# Editing a minibinder for an ATP-binding cassette protein

The target is an ATP-binding cassette domain-containing protein from Bacillus methanolicus.

Target sequence: MYKYMSGMKNLIHFARMSKKEFTLEQIYDVVKKVNLESSIHKKVKTYSLGMRQRLGIAQAILHNPSLLILDEPTNGLDPKGILELRSYLKSLKNEGKSIIISSHLLSEMQLICDRAAIIEEGKLVDVISLKDKKFSSQKEFDVSNSHDAARILRNNSYNVEIISKSKIRVSTMKEEIPIIIDILIRNNIKVYYIKESEVLLENHFLNLTKAEGQ

Starting binder: MKVYNATVEVNGKEYPVGMPLREDLTEEEVEEIAVKAVKSLLPDEPVSVKFKLISSSDIDYSRLKQ

This is the structural model for those sequences.
């Protein structure tokens, strides 16, 4: 993508390089799908890394693929960019698209994916469900507004229980805590205290992959 | 980022695939990524997987005159 061109001009340029013709309506439909409507006419040099990645995904979906394959899609993103991309990938799943990602972060896989494939020396070793709570623990957050906090976090795919008017419980891994704090602060929700629950979950991945030394 | 548009044929049925990936990949590496990904979706099938690259485009600003 060309940084001194707008996102829209980039998409039109790459659409013209394709052997298939695309109408402006089709391109705008894709822009809407990647949630770049407000920024698409701005120069790409002003885009965050997450906005540039969504523009790249928009270019990929111009041809209406049924399967999208992403390699380390959140690598190098700040918390806001990570959440925006996760939200978009969830919306594609809801449209019936199949999405495969590679990631070295268990917490990311758990929030985006339904299953993980363990591959060793090019061979499938196992396929595990990521909906199992074995990989996370409960974190309690004392917040200024538990109802709003829960709504915001659930909209970002976190598993949240409201405990009281000022306390929520989030089932997640510690790597997600900085992201959770960022989104709450950006939505004017104060975080006063964080407590980890005494319940520890076994590391299922370590039991399956300890021969890899990771 | 480089965007690869391809098809993957699985047991005679074609699926259009979009792959916004790292730009430092060879075509052979892109094929390997796609084949492995498709096989992970179908772990119990004896699958014939064919990959056909339709187009690719370079999104890396450092290699293009703007």
């Amino acid at each position: 993508m060309y940084k001194y061109m707008s996102g829209m001009k980039n998409l039109i340029h790459f659409a013209r390089m394709s052997k298939k013709e695309f109408t402006l309506e089709q391109i705008y439909d894709v822009v809407k799908k990647v949630n770049l409507e407000s920024s698409i006419h701005k120069k790409v040099k002003t885009y965050s890394l997450g906005m540039r990645q969504r523009l790249g995904i928009a270019q990929a979906i111009l041809h209406n693929p049924s399967l999208l394959i992403l390699d380390e899609p959140t690598n190098g993103l700040d918390p806001k960019g990570i959440l925006e991309l996760r939200s978009y990938l969830k919306s594609l799943k809801n449209e019936g698209k199949s999405i495969i990602i590679s990631s070295h972060l268990l917490s990311e896989m758990q929030l985006i994916c339904d299953r993980a494939a363990i591959i060793e020396e090019g061979k499938l070793v196992d396929v595990i469900s990521l909906k199992d709570k074995k990989f996370s623990s409960q974190k309690e957050f004392d917040v200024s507004n538990s109802h709003d906090a829960a709504r915001i976090l659930r909209n970002n795919s976190y598993n949240v229980e409201i405990i009281s008017k000022s306390k929520i419980r989030v089932s997640t891994m510690k790597e997600e805590i900085p992201i959770i704090i960022d989104i709450l602060i950006r939505n004017n929700i104060k975080v006063y205290y964080i407590k980890e629950s005494e319940v520890l979950l076994e590391n299922h991945f370590l039991n399956l992959t300890k021969a890899e030394g990771q | 980022m480089k965007v690869y548009n391809a098809t993957v044929e699985v047991n005679g049925k074609e699926y259009p695939v979009g792959m916004p990936l790292r730009e430092d990949l060879t075509e052979e590496e892109v094929e390997e990524i796609a084949v492995k990904a498709v096989k992970s979706l179908l772990p119990d099938e004896p699958v014939s997987v064919k990959f056909k690259l339709i187009s690719s485009s370079d999104i890396d600003y450092s290699r293009l005159k703007q």

All structures and outcomes here are computed predictions, not measurements.

## The binder's second strand and helix

Design 1. With the starting binder as the template, what is the expected effect of G18Y and A34W on binding?

Prediction: They are expected to diminish it. Large aromatic side chains replace Gly18 in the binder's second strand and Ala34 in its helix. Crowding is plausible, but neither binder is placed reliably on the target, and this design cannot separate the two edits.

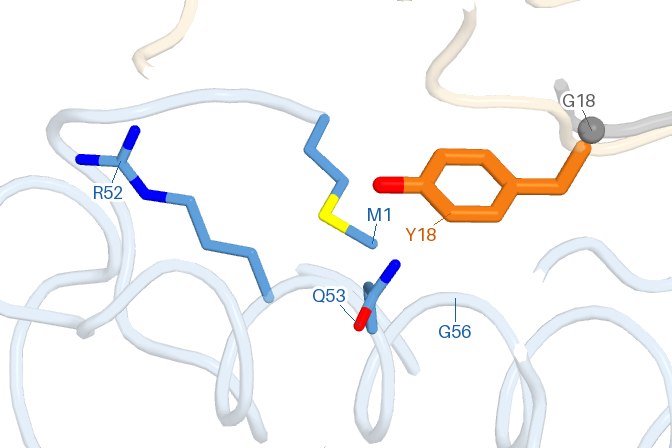
G18Y near target Met1, Arg52 and Gln53, with the old binder laid onto the new pose, the old residue gray, the new one orange and the target's residues blue. Only one of the repeated predictions is pictured each time, with dashes for its possible hydrogen bonds; the text counts only contacts that most of the models share.

Design 2. Which way does the predicted affinity move with G18N?

Prediction: Downward. Asparagine is polar and much smaller than tyrosine, yet it too is unwelcome. Binder position 18 may need glycine's size or flexibility, though no dependable contacts confirm this.

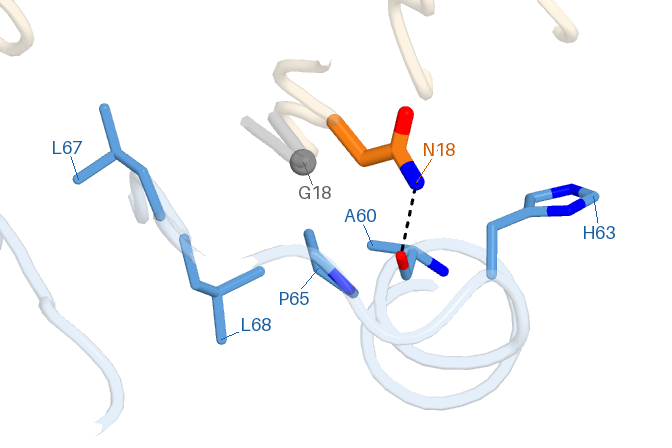
G18N near target His63, Pro65 and Leu67.

## The third strand, loops and helix

Design 3. Do S57A and I59L make a better or a worse binder in the model?

Prediction: Neither; it stays comparable. The binder loses a hydroxyl in its third strand and exchanges one hydrophobic isomer for another in the following loop. Its placement remains uncertain, and neither edit is kept.

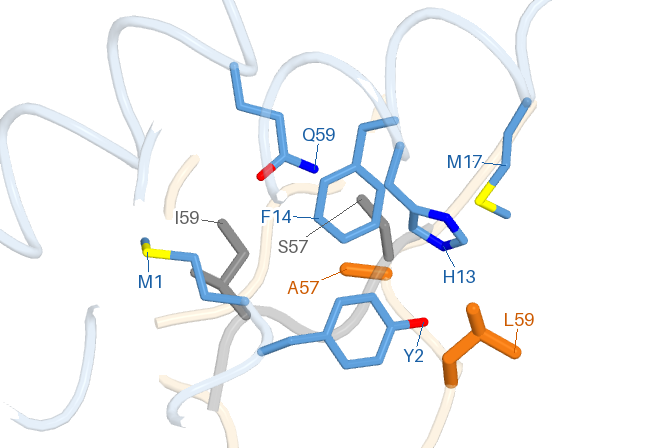
S57A and I59L near target Phe14, Met17 and Gln59, with the old binder laid onto the new pose.

Design 4. Does S57M affect the modelled binding?

Prediction: It doesn't appear to. A long, nonpolar side chain replaces the same small serine, but the added hydrophobic surface brings no well-defined interface.

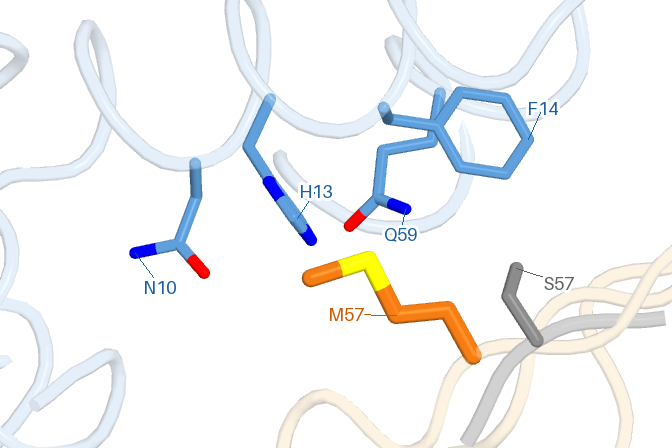
S57M near target His13, Phe14 and Gln59.

Design 5. Would R22K be expected to bind any differently from the template?

Prediction: No, essentially no differently. This binder loop keeps its positive charge while trading a guanidinium group for an amine. Docking is unresolved with either.

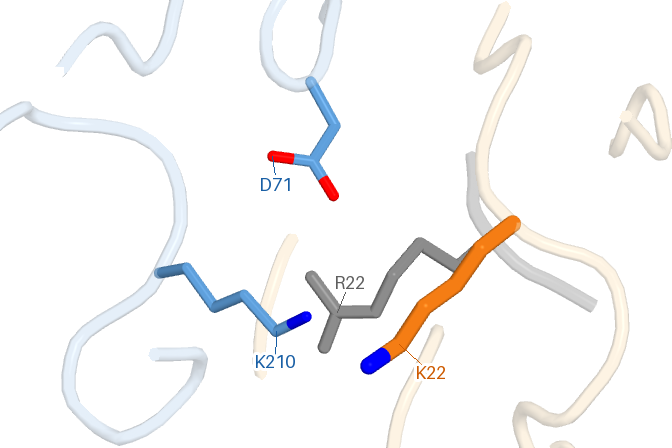
R22K near target Asp71 and Lys210.

Design 6. If the A37R variant were built, would it be expected to beat the template?

Prediction: Probably not; they would be even. A long, charged side chain replaces a methyl group on the binder's helix. There are no trustworthy contacts to explain why so large a change matters so little.

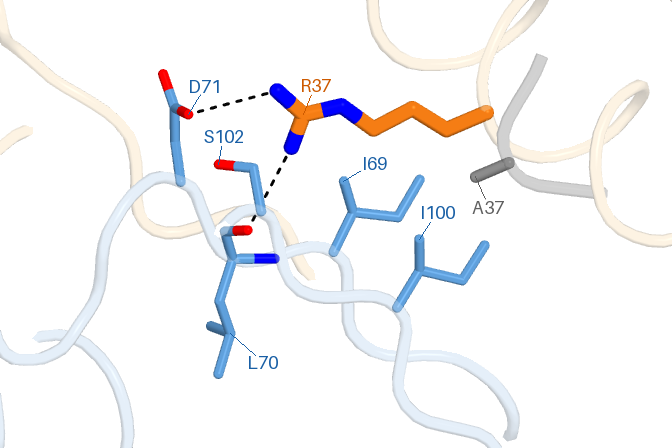
A37R near target Ile69, Asp71 and Ile100.

Design 7. What is the expected effect of Y61F on binding?

Prediction: Essentially none is expected. The edit removes a hydroxyl from the binder's last loop and preserves the aromatic ring. Neither version settles convincingly onto the target.

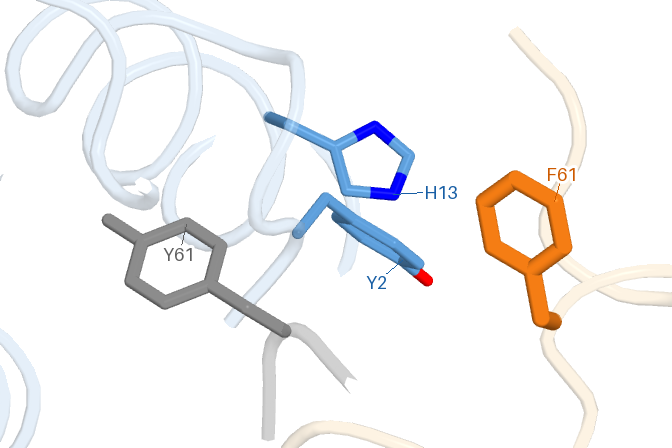
Y61F near target Tyr2 and His13, with the old binder laid onto the new pose.

Design 8. Which way does the computed affinity move with D58F?

Prediction: Nowhere; it stays about level. Replacing a negative charge with an aromatic ring in the binder's third strand leaves its position on the target unresolved.

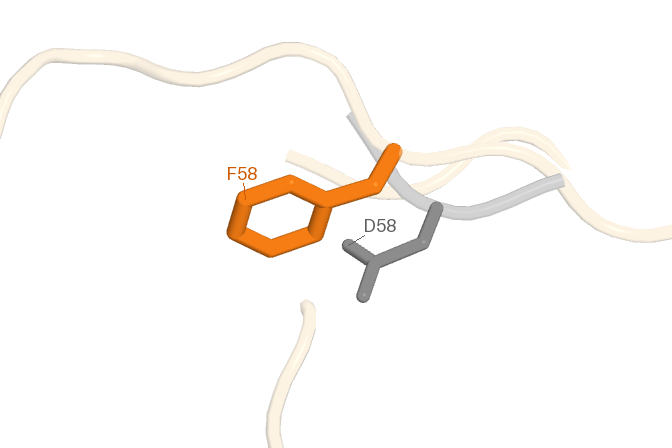
D58F, with no target residue close enough to draw.

Design 9. Does I59V make a better or a worse binder in the model?

Prediction: Neither; the two are comparable. Valine keeps isoleucine's branching with one carbon fewer. The template's contacts are uncertain, and the new binder's Val59 makes no consistent contact with the target from its loop. Ile59 stays.

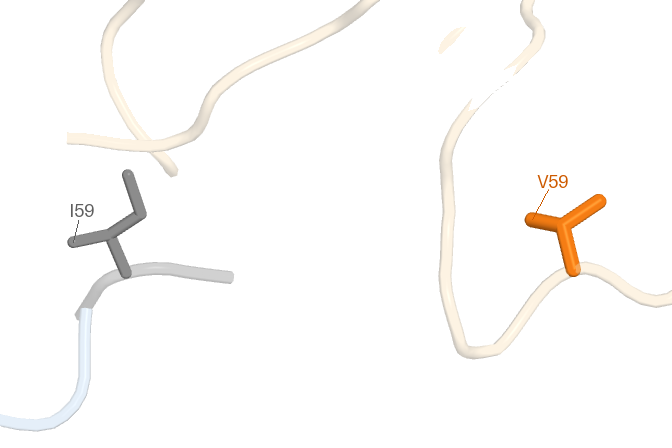
I59V, with the old binder laid onto the new pose and no target residue close enough to draw.

## The first strand and helix

Design 10. Does V3F affect the modelled binding?

Prediction: It seems to: predicted binding weakens. A bulky ring replaces a compact, strand-favoring valine in the binder's first strand. It may not fit, although neither complex is defined well enough to show a clash.

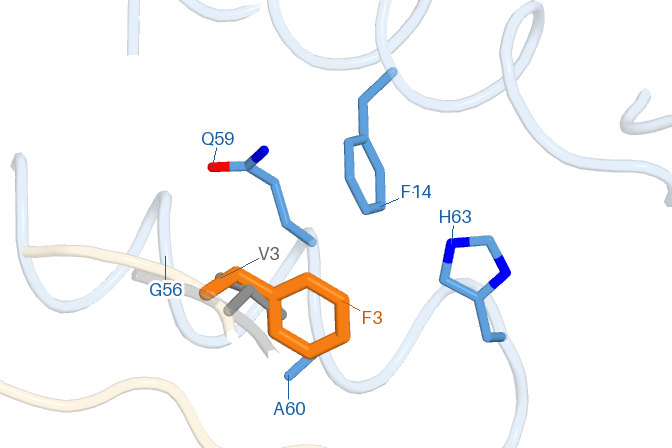
V3F near target Gly56, Gln59 and Ala60.

Design 11. Would V3I with I33D be expected to bind any differently from the template?

Prediction: Yes, more weakly. The binder's first strand gains one carbon, while its helix trades a hydrophobic side chain for a charged one that favors helices less. The latter is the harsher chemistry, but without separate variants or reliable contacts, neither edit can take the blame.

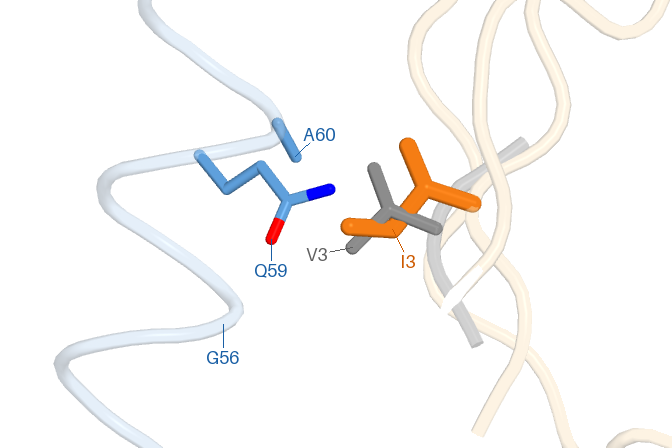
V3I near target Gly56, Gln59 and Ala60.

## Across the sheet and helix

Design 12. If G18Y were built alone, would it be expected to beat the template?

Prediction: Probably not; it would fall short. This separates the tyrosine from A34W and shows that it is unfavorable by itself. Together with G18N, it suggests little room for a side chain at binder position 18, though the docking remains uncertain.

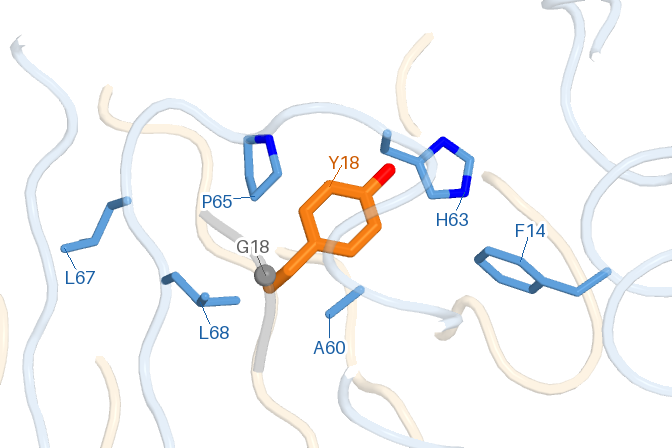
G18Y near target Ala60, His63 and Leu67.

Design 13. What is the expected effect of V17F and P43V on binding?

Prediction: They are expected to diminish it. One edit enlarges a side chain in the binder's second strand, and the other removes a rigid proline from the loop after the helix. Either could disturb the fold or its fit, and no firm contacts distinguish them.

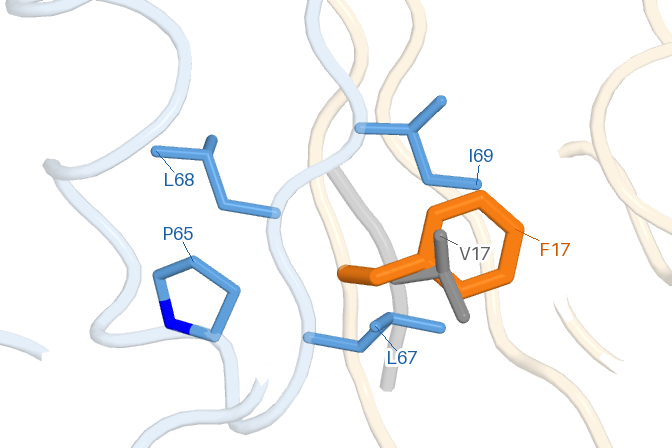
V17F near target Pro65, Leu67 and Ile69.

Design 14. Which way does the predicted affinity move with P16V and L41I?

Prediction: It stays put. The binder gains a backbone NH at position 16 of the second strand, and helix position 41 stays hydrophobic with different branching. No clear docking arrangement emerges.

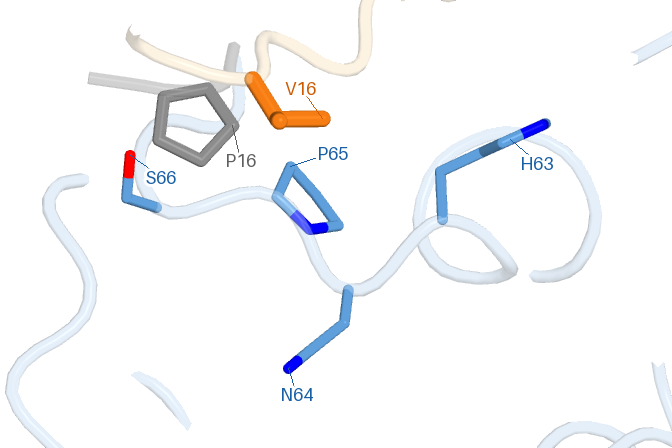
P16V near target Asn64, Pro65 and Ser66.

Design 15. Does D58N make a better or a worse binder in the model?

Prediction: Neither; it stays comparable. Asparagine removes the charge while keeping a similar shape. As with D58F, this third-strand side chain seems to matter little while the binder lacks a settled position. The template is still the starting binder.

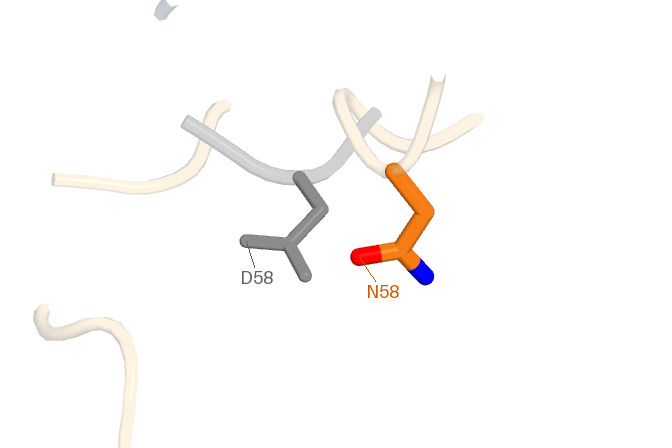
D58N, with no target residue close enough to draw.

Design 16. Does P20M affect the modelled binding?

Prediction: It seems to: predicted binding improves greatly. With Pro20 in its second strand, the binder has no reliable placement. With Met20, it packs against target Ile57, Leu70 and Pro73, and the Met20 backbone forms hydrogen bonds with the backbones of target Ile69 and Asp71.

Proline has no backbone NH to donate, and its ring restricts the shape of a strand. Removing it probably lets this strand pair with the target's, while methionine's flexible side chain fits the adjacent hydrophobic patch. With no other replacement tried here, the two contributions cannot be separated. This design becomes the template.

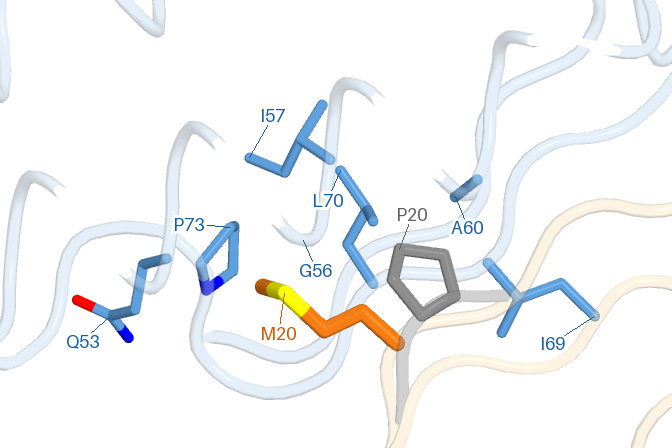
P20M near target Ile57, Ile69, Leu70 and Pro73.

Design 17. If A37G and L41M were added, would the variant be expected to beat the new template?

Prediction: Most likely, yes. On the binder's helix, Ala37 rests against target Ile69, whereas Gly37 only grazes target Leu67 and Ile100. Binder Met41 keeps Leu41's partners, target Leu67 and Ser98. Farther away, binder Tyr61 leaves target Lys3, and both it and binder Leu64 gain contact with target Leu49.

A smaller residue at 37 and a more flexible one at 41 may let the binder settle differently, despite glycine's usual cost to a helix. The local contacts alone do not explain the gain, and neither edit can be credited separately. Both are kept.

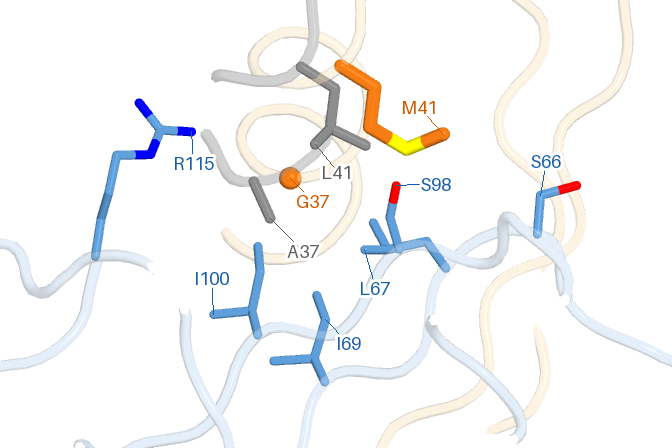
A37G and L41M near target Leu67, Ile69, Ser98 and Ile100.

## The whole interface

The best design is design 17, which carries P20M, A37G and L41M. Its interface is modelled with confidence, and it is predicted to bind far better than the starting binder.

Final binder: MKVYNATVEVNGKEYPVGMMLREDLTEEEVEEIAVKGVKSMLPDEPVSVKFKLISSSDIDYSRLKQ

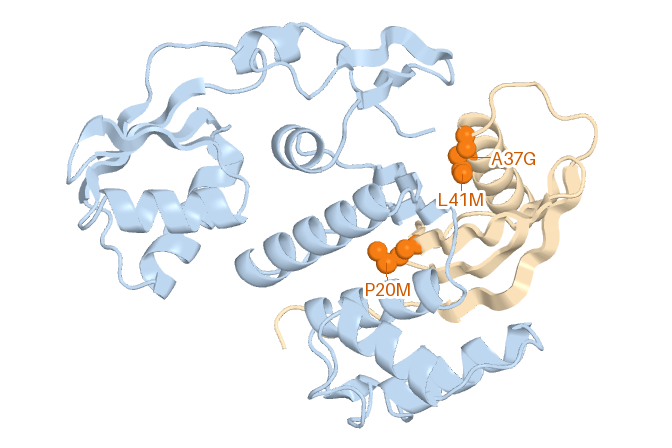
The final complex, with the target pale blue, the binder pale orange and the edits P20M, A37G and L41M as orange spheres.

Above all, the predictions favor a binder strand that pairs with the target's backbone from Ser66 to Asp71. Binder Pro16, Gly18 and Met20 supply these hydrogen bonds. Position 20 appears to need a free backbone NH and a hydrophobic side chain, which in the final complex reaches target Gln53, Ile57, Leu70 and Pro73. Position 18 does best as glycine, plausibly because the close pairing leaves little space.

Around this strand, the predictions favor nonpolar packing. Binder Val17 and Met41 cover target Leu67, binder Met19 and Ile33 cover target Ile69, and the compact binder Val3 lies against target Gly56, Gln59 and Ala60. Gly37 and Met41 are favored as a pair.

The binder's third strand and last loop extend the interface, with Ile54 on target Met17, Ile59 on target Arg52, and Tyr61 and Leu64 on target Leu49. Polar groups add hydrogen bonds, from binder Asn5 to target His63, binder Ser57 to target Gln59, and binder Tyr61 to target Gln53. The neutral edits at binder positions 57, 59 and 61 all precede P20M, so they do not show that these contacts are dispensable.

The predictions argue against proline at binder position 20, tyrosine or asparagine at 18, and phenylalanine at 3, as well as the pairs V3I with I33D and V17F with P43V. They favor securing the strand pairing first and then adjusting the hydrophobic packing around it.